The starting design is a nanobody of 125 residues, modelled against methyltransferase-like protein 9 from Diaphorina citri, or possibly one domain of it. Nothing here comes from a binding measurement: the structures and the effects of all substitutions are predictions.

Target sequence: MFVISTQQFEALLGAAFLSRPGLRLIDLGAGDGATTRKMAPFFERIYATEISRPMKWILDKSGYTVLDLAEWQSHKYDVIACLNLLDRCESPIQLLTEVKGALVPNGRVLIALSLPYAPYVESSK

Starting nanobody: QVQLVESGGGSVQAGGSLRLSCAASGNIDSILVMGWFRQGPGKEREGVASIIPATGSAYYTDSVKGRFTISQDNAKNTIYLQMNSLKPEDTAMYFCAGRVKGRGGRLNPDGYNYWGRGTQVTVSS

A model of the two together, with the target as the first chain:
């Protein structure tokens, strides 16, 4: 599981970028939102995807907009976080293509991978 | 439950200075962003300055940049607003607010969950 502090997030994305108004984040595969919370202070709207119903409930209670996996691409985002998903998804190249399509101009993507890269398919979550 | 108590308001002549304080108590670990807001006679409440407690990152509305400084003392769970070069248009009730949810902007009052009772600032010409 990837862990990031709010300070590390600011350093990676740039304080000037994160000071802009109206920023939108999506956290793909957000889990219970623990990492999402570290990114949250900078954004006006925060979206999340997660397939686990208990985790969806936790995310909703935190004030995030929880989207289905089929829905999230219909929005545009200033930041897309993919911190715990690429080494667990069925089609990581397709996911990255979808991420590229959902960014606003000059949007940022934050990606984390476990090394060495060991891809596998998760059958349920 | 979060309680916010403002102090330091008062009357000053144009060009003068005031320092507002806001002491926070209760479940303060839940706070993602702290802010100062103001409401002048016949006007909507507007954001003045905000600070992210985790990083110290400050954000200001344009009309106060260079004149006001938001700061924090995390040991005392207190934020401050140093107001210099005050103008009659700065006359307002000033409110401290805390955001605990993952939605709302840095200075959008609709995104803030806890509010103090306010402290009056009056700037005479």
């Amino acid at each position: 599981m990837f862990v990031i502090s709010t300070q590390q997030f600011e350093a990676l994305l740039g304080a000037a970028f994160l000071s802009r108004p109206g920023l939108r984040l999506i956290d793909l595969g957000a889990g219970d939102g623990a990492t999402t919370r570290k990114m949250a202070p900078f954004f006006e709207r925060i979206y999340a995807t997660e397939i686990s119903r208990p985790m969806k409930w936790i995310l909703d209670k935190s004030g995030y907009t929880v989207l289905d996996l089929a829905e999230w691409q219909s929005h545009k985002y200033d930041v897309i976080a993919c911190l715990n998903l690429l080494d667990r998804c069925e089609s990581p190249i397709q996911l990255l293509t979808e991420v590229k399509g959902a960014l606003v101009p000059n949007g940022r993507v934050l990606i984390a991978l476990s090394l060495p890269y060991a891809p596998y398919v998760e059958s349920s979550k | 439950q979060v309680q916010l108590v403002e102090s330091g308001g008062g009357s000053v002549q144009a060009g003068g200075s005031l320092r507002l304080s806001c002491a926070a108590s209760g479940n303060i670990d839940s706070i993602l962003v702290m802010g100062w807001f103001r409401q002048g006679p016949g006007k909507e409440r507007e954001g003045v300055a905000s600070i992210i407690p985790a990083t110290g990152s400050a954000y200001y509305t344009d009309s106060v940049k260079g004149r006001f400084t938001i700061s924090q003392d995390n040991a005392k769970n207190t934020i401050y607003l140093q107001m210099n070069s005050l103008k009659p248009e700065d006359t307002a009730m000033y409110f401290c607010a805390g955001r605990v949810k993952g939605r709302g902007g840095r200075l959008n009052p609709d995104g803030y969950n806890y509010w103090g009772r306010g402290t009056q600032v009056t700037v005479s010409s």

Numbering runs sequentially along each chain, without an antibody scheme. The nanobody's three binding loops gather around the target's stretch from R37 to E44. In CDR1, L32 and V33 rest on target P41, while L32 and the backbone of D29 also reach R37. In CDR2, I52 covers target P41 and F42, and A54 and T55 meet the helix carrying T6 and Q7. CDR3 makes hydrogen bonds from R99, K101, G102 and G104 to the target backbone at A40, K61, S62 and E44, respectively.

This design is our first reference. Each candidate is built from the reference and replaces it only if it is predicted to bind more tightly. Substitutions are always in the nanobody.

## Y59L and R99V

We begin with Y59L in CDR2 and R99V in CDR3. The tyrosine only grazes target S19 and P21, while the arginine hydrogen-bonds to the backbone of target A40.

The candidate is predicted to bind much more weakly. L59 merely brushes S19, and V99 has no lasting contact with the target. Binder G105 gains a backbone bond to target F43, but L32 loses its contact with P41 and A54 its contact with T6. The loss may come from a shift across the loops, though neither substitution can be singled out.

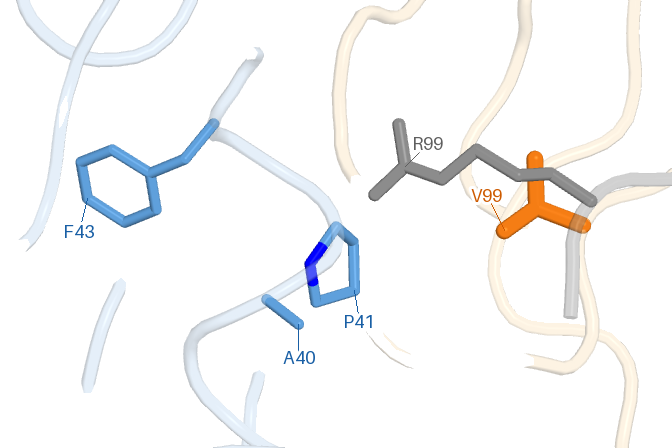
R99V beside target A40, P41 and F43, with the old side chain in gray, the new one in orange and target residues in blue. Throughout, dashed lines are the polar contacts of just the one model drawn; only those that persist from model to model count as bonds in the text.

## L32W and K101H

Next come L32W and K101H. The leucine lies against target R37 and P41, and the lysine rests on target S62 while bonding to the backbone of K61.

Predicted binding is far weaker. W32 reaches R37, A40 and Y64 but leaves P41, H101 hardly meets S62, and binder R99 loses its bond to A40. A large, rigid ring may sit awkwardly at position 32, although the histidine could share the blame.

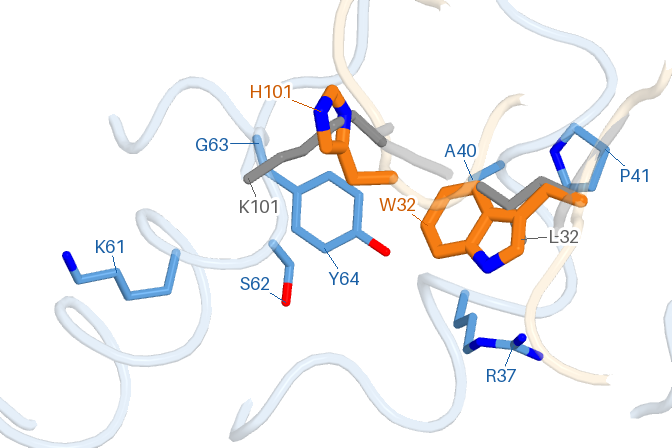
L32W and K101H with target R37, A40, P41 and K61 through Y64.

## R99Q and G105T

This candidate changes CDR3 through R99Q and G105T. The arginine holds the backbone of target A40, and the glycine just skims target E44.

It is predicted to bind more weakly. Q99 finds no stable partner, and T105 only brushes F43. Binder S57 and R106 gain hydrogen bonds to target E10 and R20, while L32 loses P41 and K101 loses K61. The new bonds apparently fail to make up for the losses.

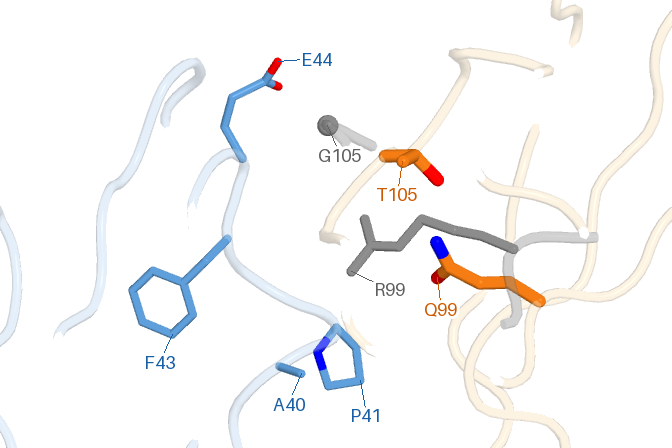
R99Q and G105T near target A40, P41, F43 and E44.

## Y59W and G102L

Now two residues grow, with Y59W and G102L. Y59 is in faint contact with target S19 and P21, and G102 pairs backbone to backbone with target S62.

Weaker binding is predicted. W59 leans on S19 and bonds to its backbone, and L102 settles against I46, S62 and Y64. Binder S57 and R106 also gain hydrogen bonds, while the backbone pairing with S62 and the bond from K101 to K61 disappear. The interface looks richer, so contacts alone do not explain the result.

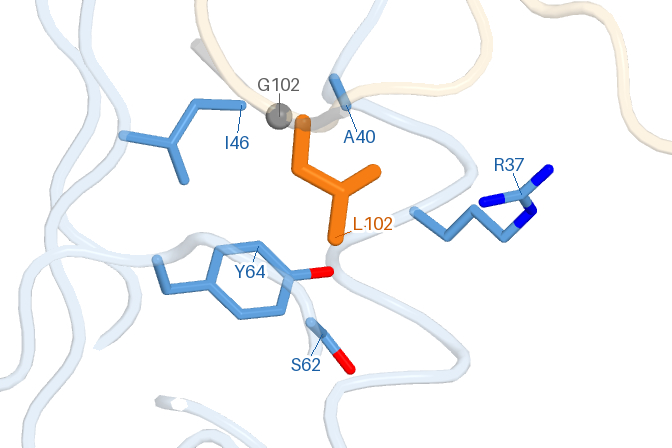
G102L among target R37, A40, I46, S62 and Y64.

## A54V and R103I

Here A54V and R103I bring in branched, nonpolar side chains. The alanine touches target T6 and bonds through its backbone to Q7. The arginine has only glancing contact with target E44 and G63.

This pair is predicted to bind much more weakly. V54 keeps the alanine's contacts and also presses on Q7, while I103 lies against G63 and Y64. Again the contacts offer no explanation. One possibility is that a positive charge near the acidic E44 helps even without a close bond.

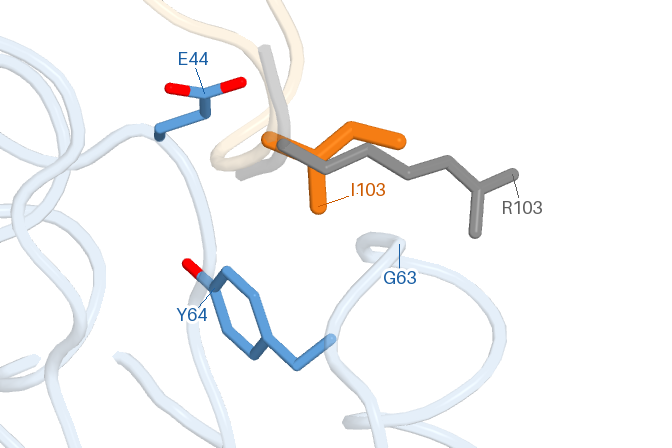
R103I with target E44, G63 and Y64.

## T55N and G105H

We turn to T55N and G105H. The threonine sits against target T6 and Q7, and the glycine lies lightly beside target E44.

The prediction is for far weaker binding, and the nanobody cannot be placed reliably enough to read new contacts. Asparagine may miss threonine's methyl group against the helix, or histidine may deny CDR3 a backbone shape that glycine allows.

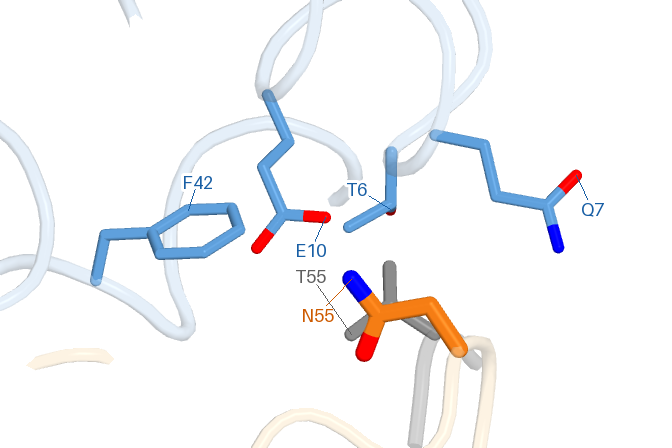
T55N near target T6, Q7, E10 and F42, with the variant laid onto the earlier design's pose.

## L32H and I52V

L32H and I52V alter residues that share target P41. The leucine also touches target R37, and the isoleucine F42.

Binding is predicted to be much weaker, with no trustworthy arrangement of the complex. Proline and phenylalanine offer a nonpolar surface, and shortening one partner while making another more polar plausibly leaves it poorly covered.

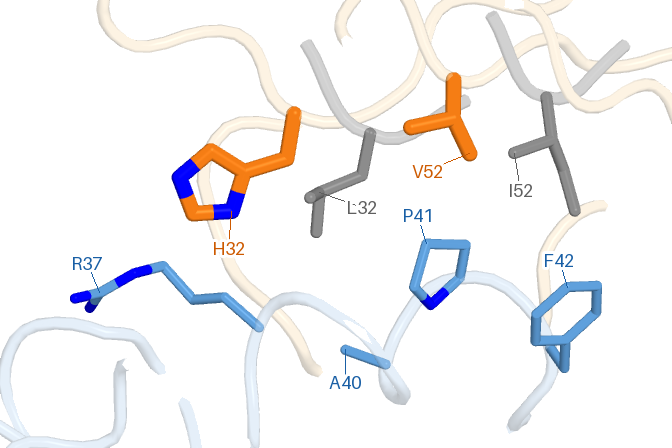
L32H and I52V around target R37, A40, P41 and F42.

## I52P and G102Y

The next substitutions are I52P and G102Y. I52 covers target P41 and F42, and G102 makes its backbone bond with target S62.

The candidate is expected to bind far more weakly, and its position on the target is uncertain. Proline restricts the backbone and has less reach than isoleucine, so it could disrupt CDR2. That makes it a plausible culprit and leaves the tyrosine's own effect unknown.

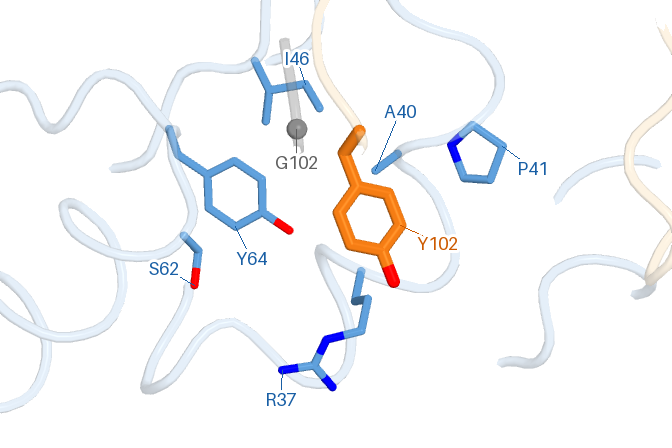
G102Y with target R37, A40, P41, I46, S62 and Y64.

## L32M and R99I

Now consider L32M with R99I. The leucine contacts target R37 and P41, and the arginine bonds to the backbone of target A40.

This candidate is predicted to bind more tightly, and it becomes the reference, carrying both substitutions forward. M32 keeps R37 and P41 and adds A40, while I99 has no persistent target contact. Binder S57 bonds to E10, and R103 settles against E44 and I46, although the bonds from K101 to K61 and G104 to E44 are lost.

Flexible methionine may follow the helix surface better than leucine, but its contribution is not isolated. We also learn that the arginine at 99 is dispensable here, so its removal alone may not explain the earlier losses with valine and glutamine.

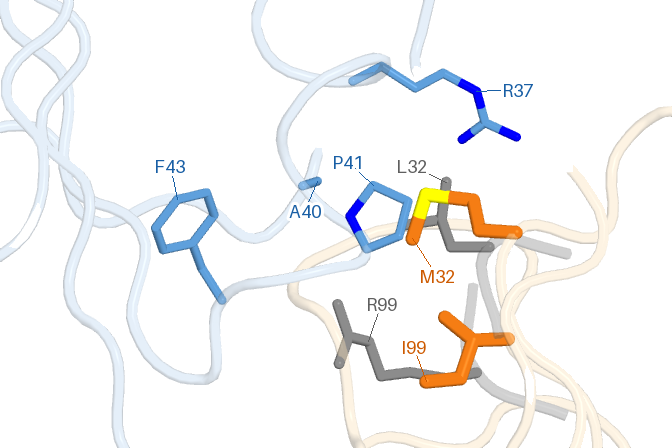
L32M and R99I beside target R37, A40, P41 and F43.

## S30E and M32Y

From this reference we try S30E and M32Y, both in CDR1. The backbone of S30 bonds to target R37, and M32 spans target R37, A40 and P41.

Much weaker binding is predicted. E30 makes no lasting contact, despite the nearby positive charge. Y32 touches and hydrogen-bonds to R37 but gives up A40 and P41. In CDR3, R103 loses I46 and G104 loses its backbone bond with A40. As with tryptophan and histidine, a ring at 32 accompanies a loss, perhaps because it cannot bend to fit the helix.

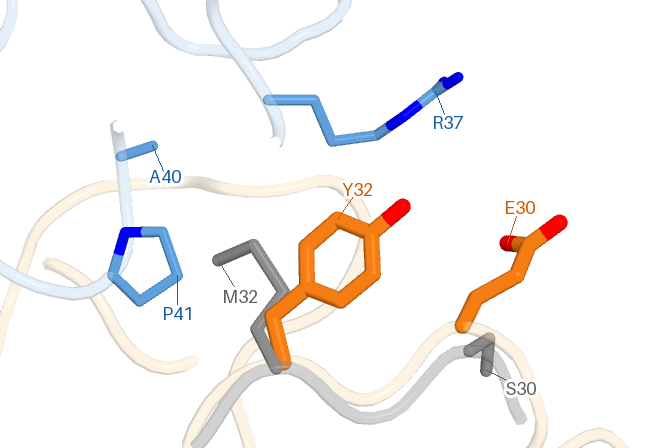
M32Y and S30E near target R37, A40 and P41.

## M32Q and K101N

This candidate introduces amides through M32Q and K101N. The methionine lies along target R37, A40 and P41, while the lysine now only skims target R37, K61 and S62.

It is predicted to bind far more weakly. Q32 bonds to the backbone of R37, and N101 scarcely reaches that residue. Binder G102 and R106 gain contacts, but S30 and V100 lose their backbone bonds to R37, and A54 leaves T6. A looser hold on R37 may be the cause, and either substitution could be responsible.

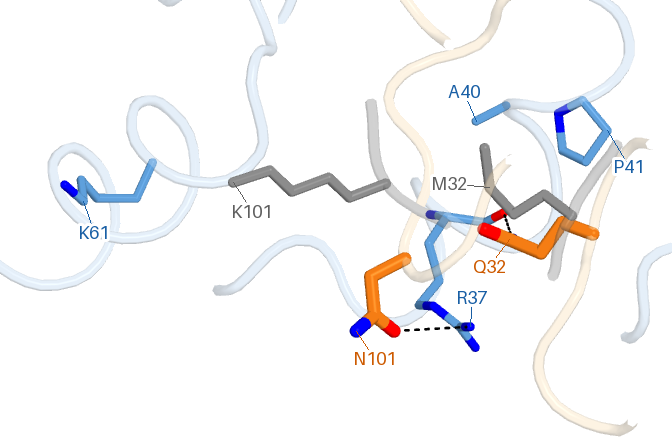
M32Q and K101N with target R37, A40, P41 and K61.

## R103K and G104R

Next, R103K and G104R change neighbours in CDR3. R103 rests on target E44 and I46, and G104 pairs with the backbone of target A40 and F43.

The result is weaker predicted binding. K103 moves onto P41, F43 and E44, bonding to the backbone of P41, and binder R106 picks up S19. R104 only grazes E44, without the glycine's backbone bonds. Glycine may be what lets this part of the loop approach so closely.

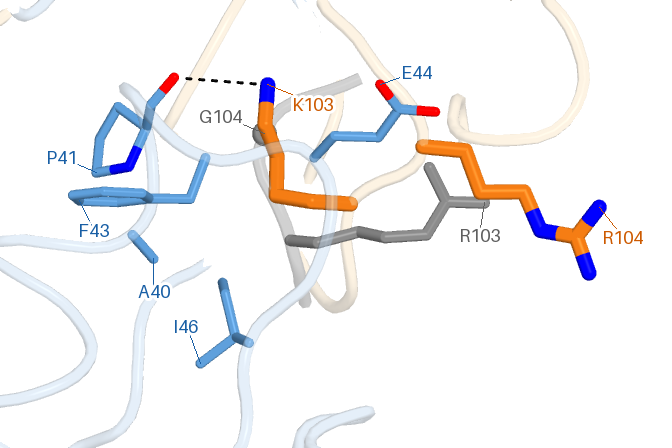
R103K and G104R among target A40, P41, F43, E44 and I46.

## M32Q and G102Y

Here M32Q is paired with G102Y. M32 covers target R37, A40 and P41, and G102 has its backbone bond with target S62.

The candidate is predicted to bind much more tightly, and both substitutions pass into the new reference. Q32 lies against R37 and hydrogen-bonds to both its backbone and its side chain. Y102 fills in against A40, P41 and I46 and bonds to the backbone of F43. Binder Y59 and G105 gain bonds to L18 and E44, V33 leaves P41, and R103 moves from E44 and I46 to G63.

The two seem to divide the work, with tyrosine covering the nonpolar patch that methionine vacates while glutamine attends to R37. Each appeared earlier in a losing candidate with a different partner, so neither earns the credit alone.

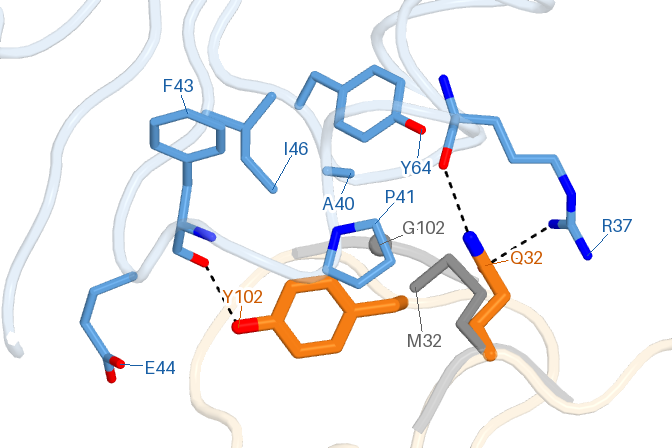
G102Y and M32Q with target R37, A40, P41, F43, E44, I46 and Y64.

## Y102E and R103Y

We now apply Y102E and R103Y. The tyrosine lies on target A40, P41 and I46 and bonds to the backbone of F43, while the arginine rests on target G63.

Predicted binding is far weaker, and no dependable binding arrangement emerges. Glutamate would put a negative charge on a nonpolar patch close to target E44, just as the neighbouring positive charge is removed. Both changes could contribute.

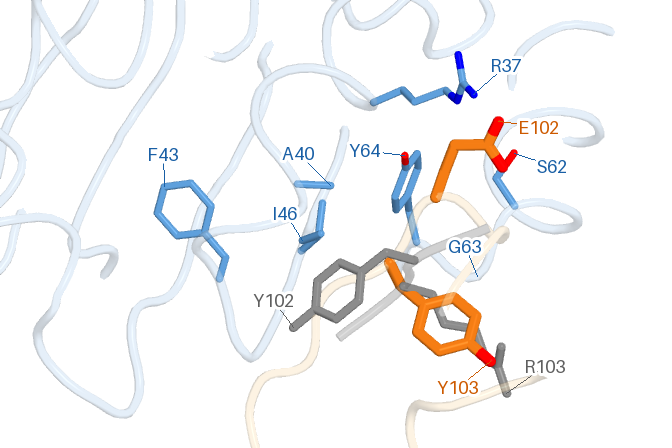
Y102E and R103Y near target R37, A40, F43, I46 and S62 through Y64.

## G104E and R106Y

This pair is G104E and R106Y. The glycine now sits loosely by target F43, E44 and I46, and the arginine bonds to the backbone of target P41 and F42.

The candidate is predicted to bind much more weakly. E104 forms a salt bridge with R45 and bonds to the backbone of I46, while Y106 lies on F43 and E44 and bonds to the backbone of G22. However, binder Q32 no longer lies against R37, and Y102 loses I46. These new contacts seem to come at the expense of the central ones, including the arginine's backbone bonds.

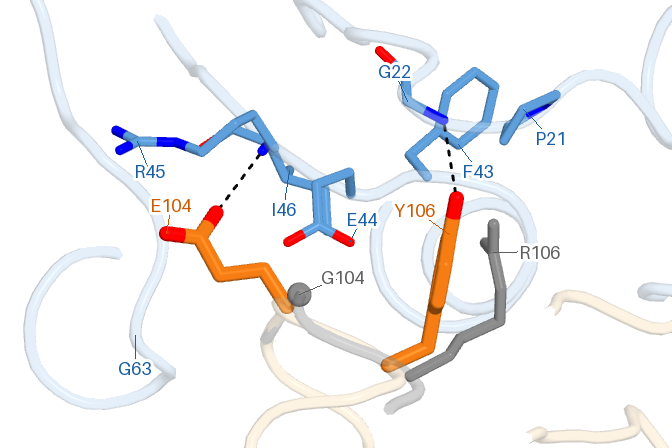
R106Y and G104E with target P21, G22, F43 through I46, and G63.

## The final design and what the target favors

The best design overall is the reference reached with M32Q and G102Y. It differs from the start by L32Q, R99I and G102Y, is predicted to bind much more tightly, and has a confidently modelled interface.

Final nanobody: QVQLVESGGGSVQAGGSLRLSCAASGNIDSIQVMGWFRQGPGKEREGVASIIPATGSAYYTDSVKGRFTISQDNAKNTIYLQMNSLKPEDTAMYFCAGIVKYRGGRLNPDGYNYWGRGTQVTVSS

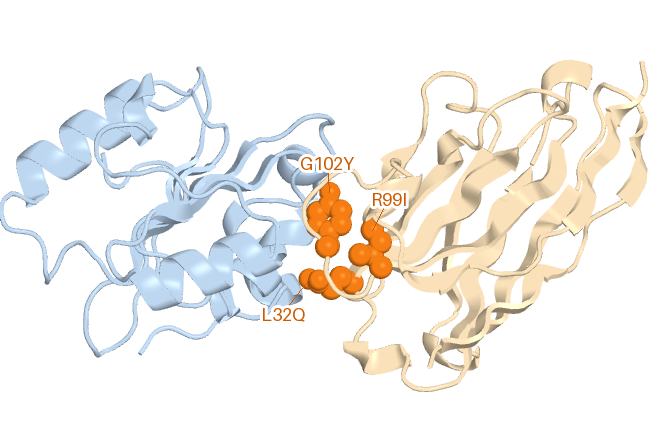
The whole final complex, with the target in pale blue, the binder in pale orange and the side chains that differ from the start as orange spheres.

The predictions favor a binder that covers the target's nonpolar patch at A40, P41, F42 and I46 while hydrogen-bonding to R37 and the backbone nearby. At binder position 32 they favor a flexible side chain without a ring: methionine, or glutamine when tyrosine occupies 102. That tyrosine offers both a broad surface for the patch and a bond to the F43 backbone. Binder S30 and V100 add backbone bonds to R37, and R106 supplies hydrogen-bond donors for the backbone of P41 and F42.

In CDR2, the favored arrangement keeps nonpolar I52 on target P41 and F42, with small A54 and T55 against the helix at T6 and Q7. The hydroxyl-bearing S57 and Y59 bond to target E10 and the L18 backbone. Position 99 needs no direct contact.

The predictions argue against rings at 32, shortening I52, a negative charge at 102, and replacing K101, R103, R106 or the glycines at 104 and 105. These warnings all come from paired substitutions and are provisional for any single position. Above all, extra contacts at the rim go unrewarded when the hold on target R37 and the patch around P41 is loosened.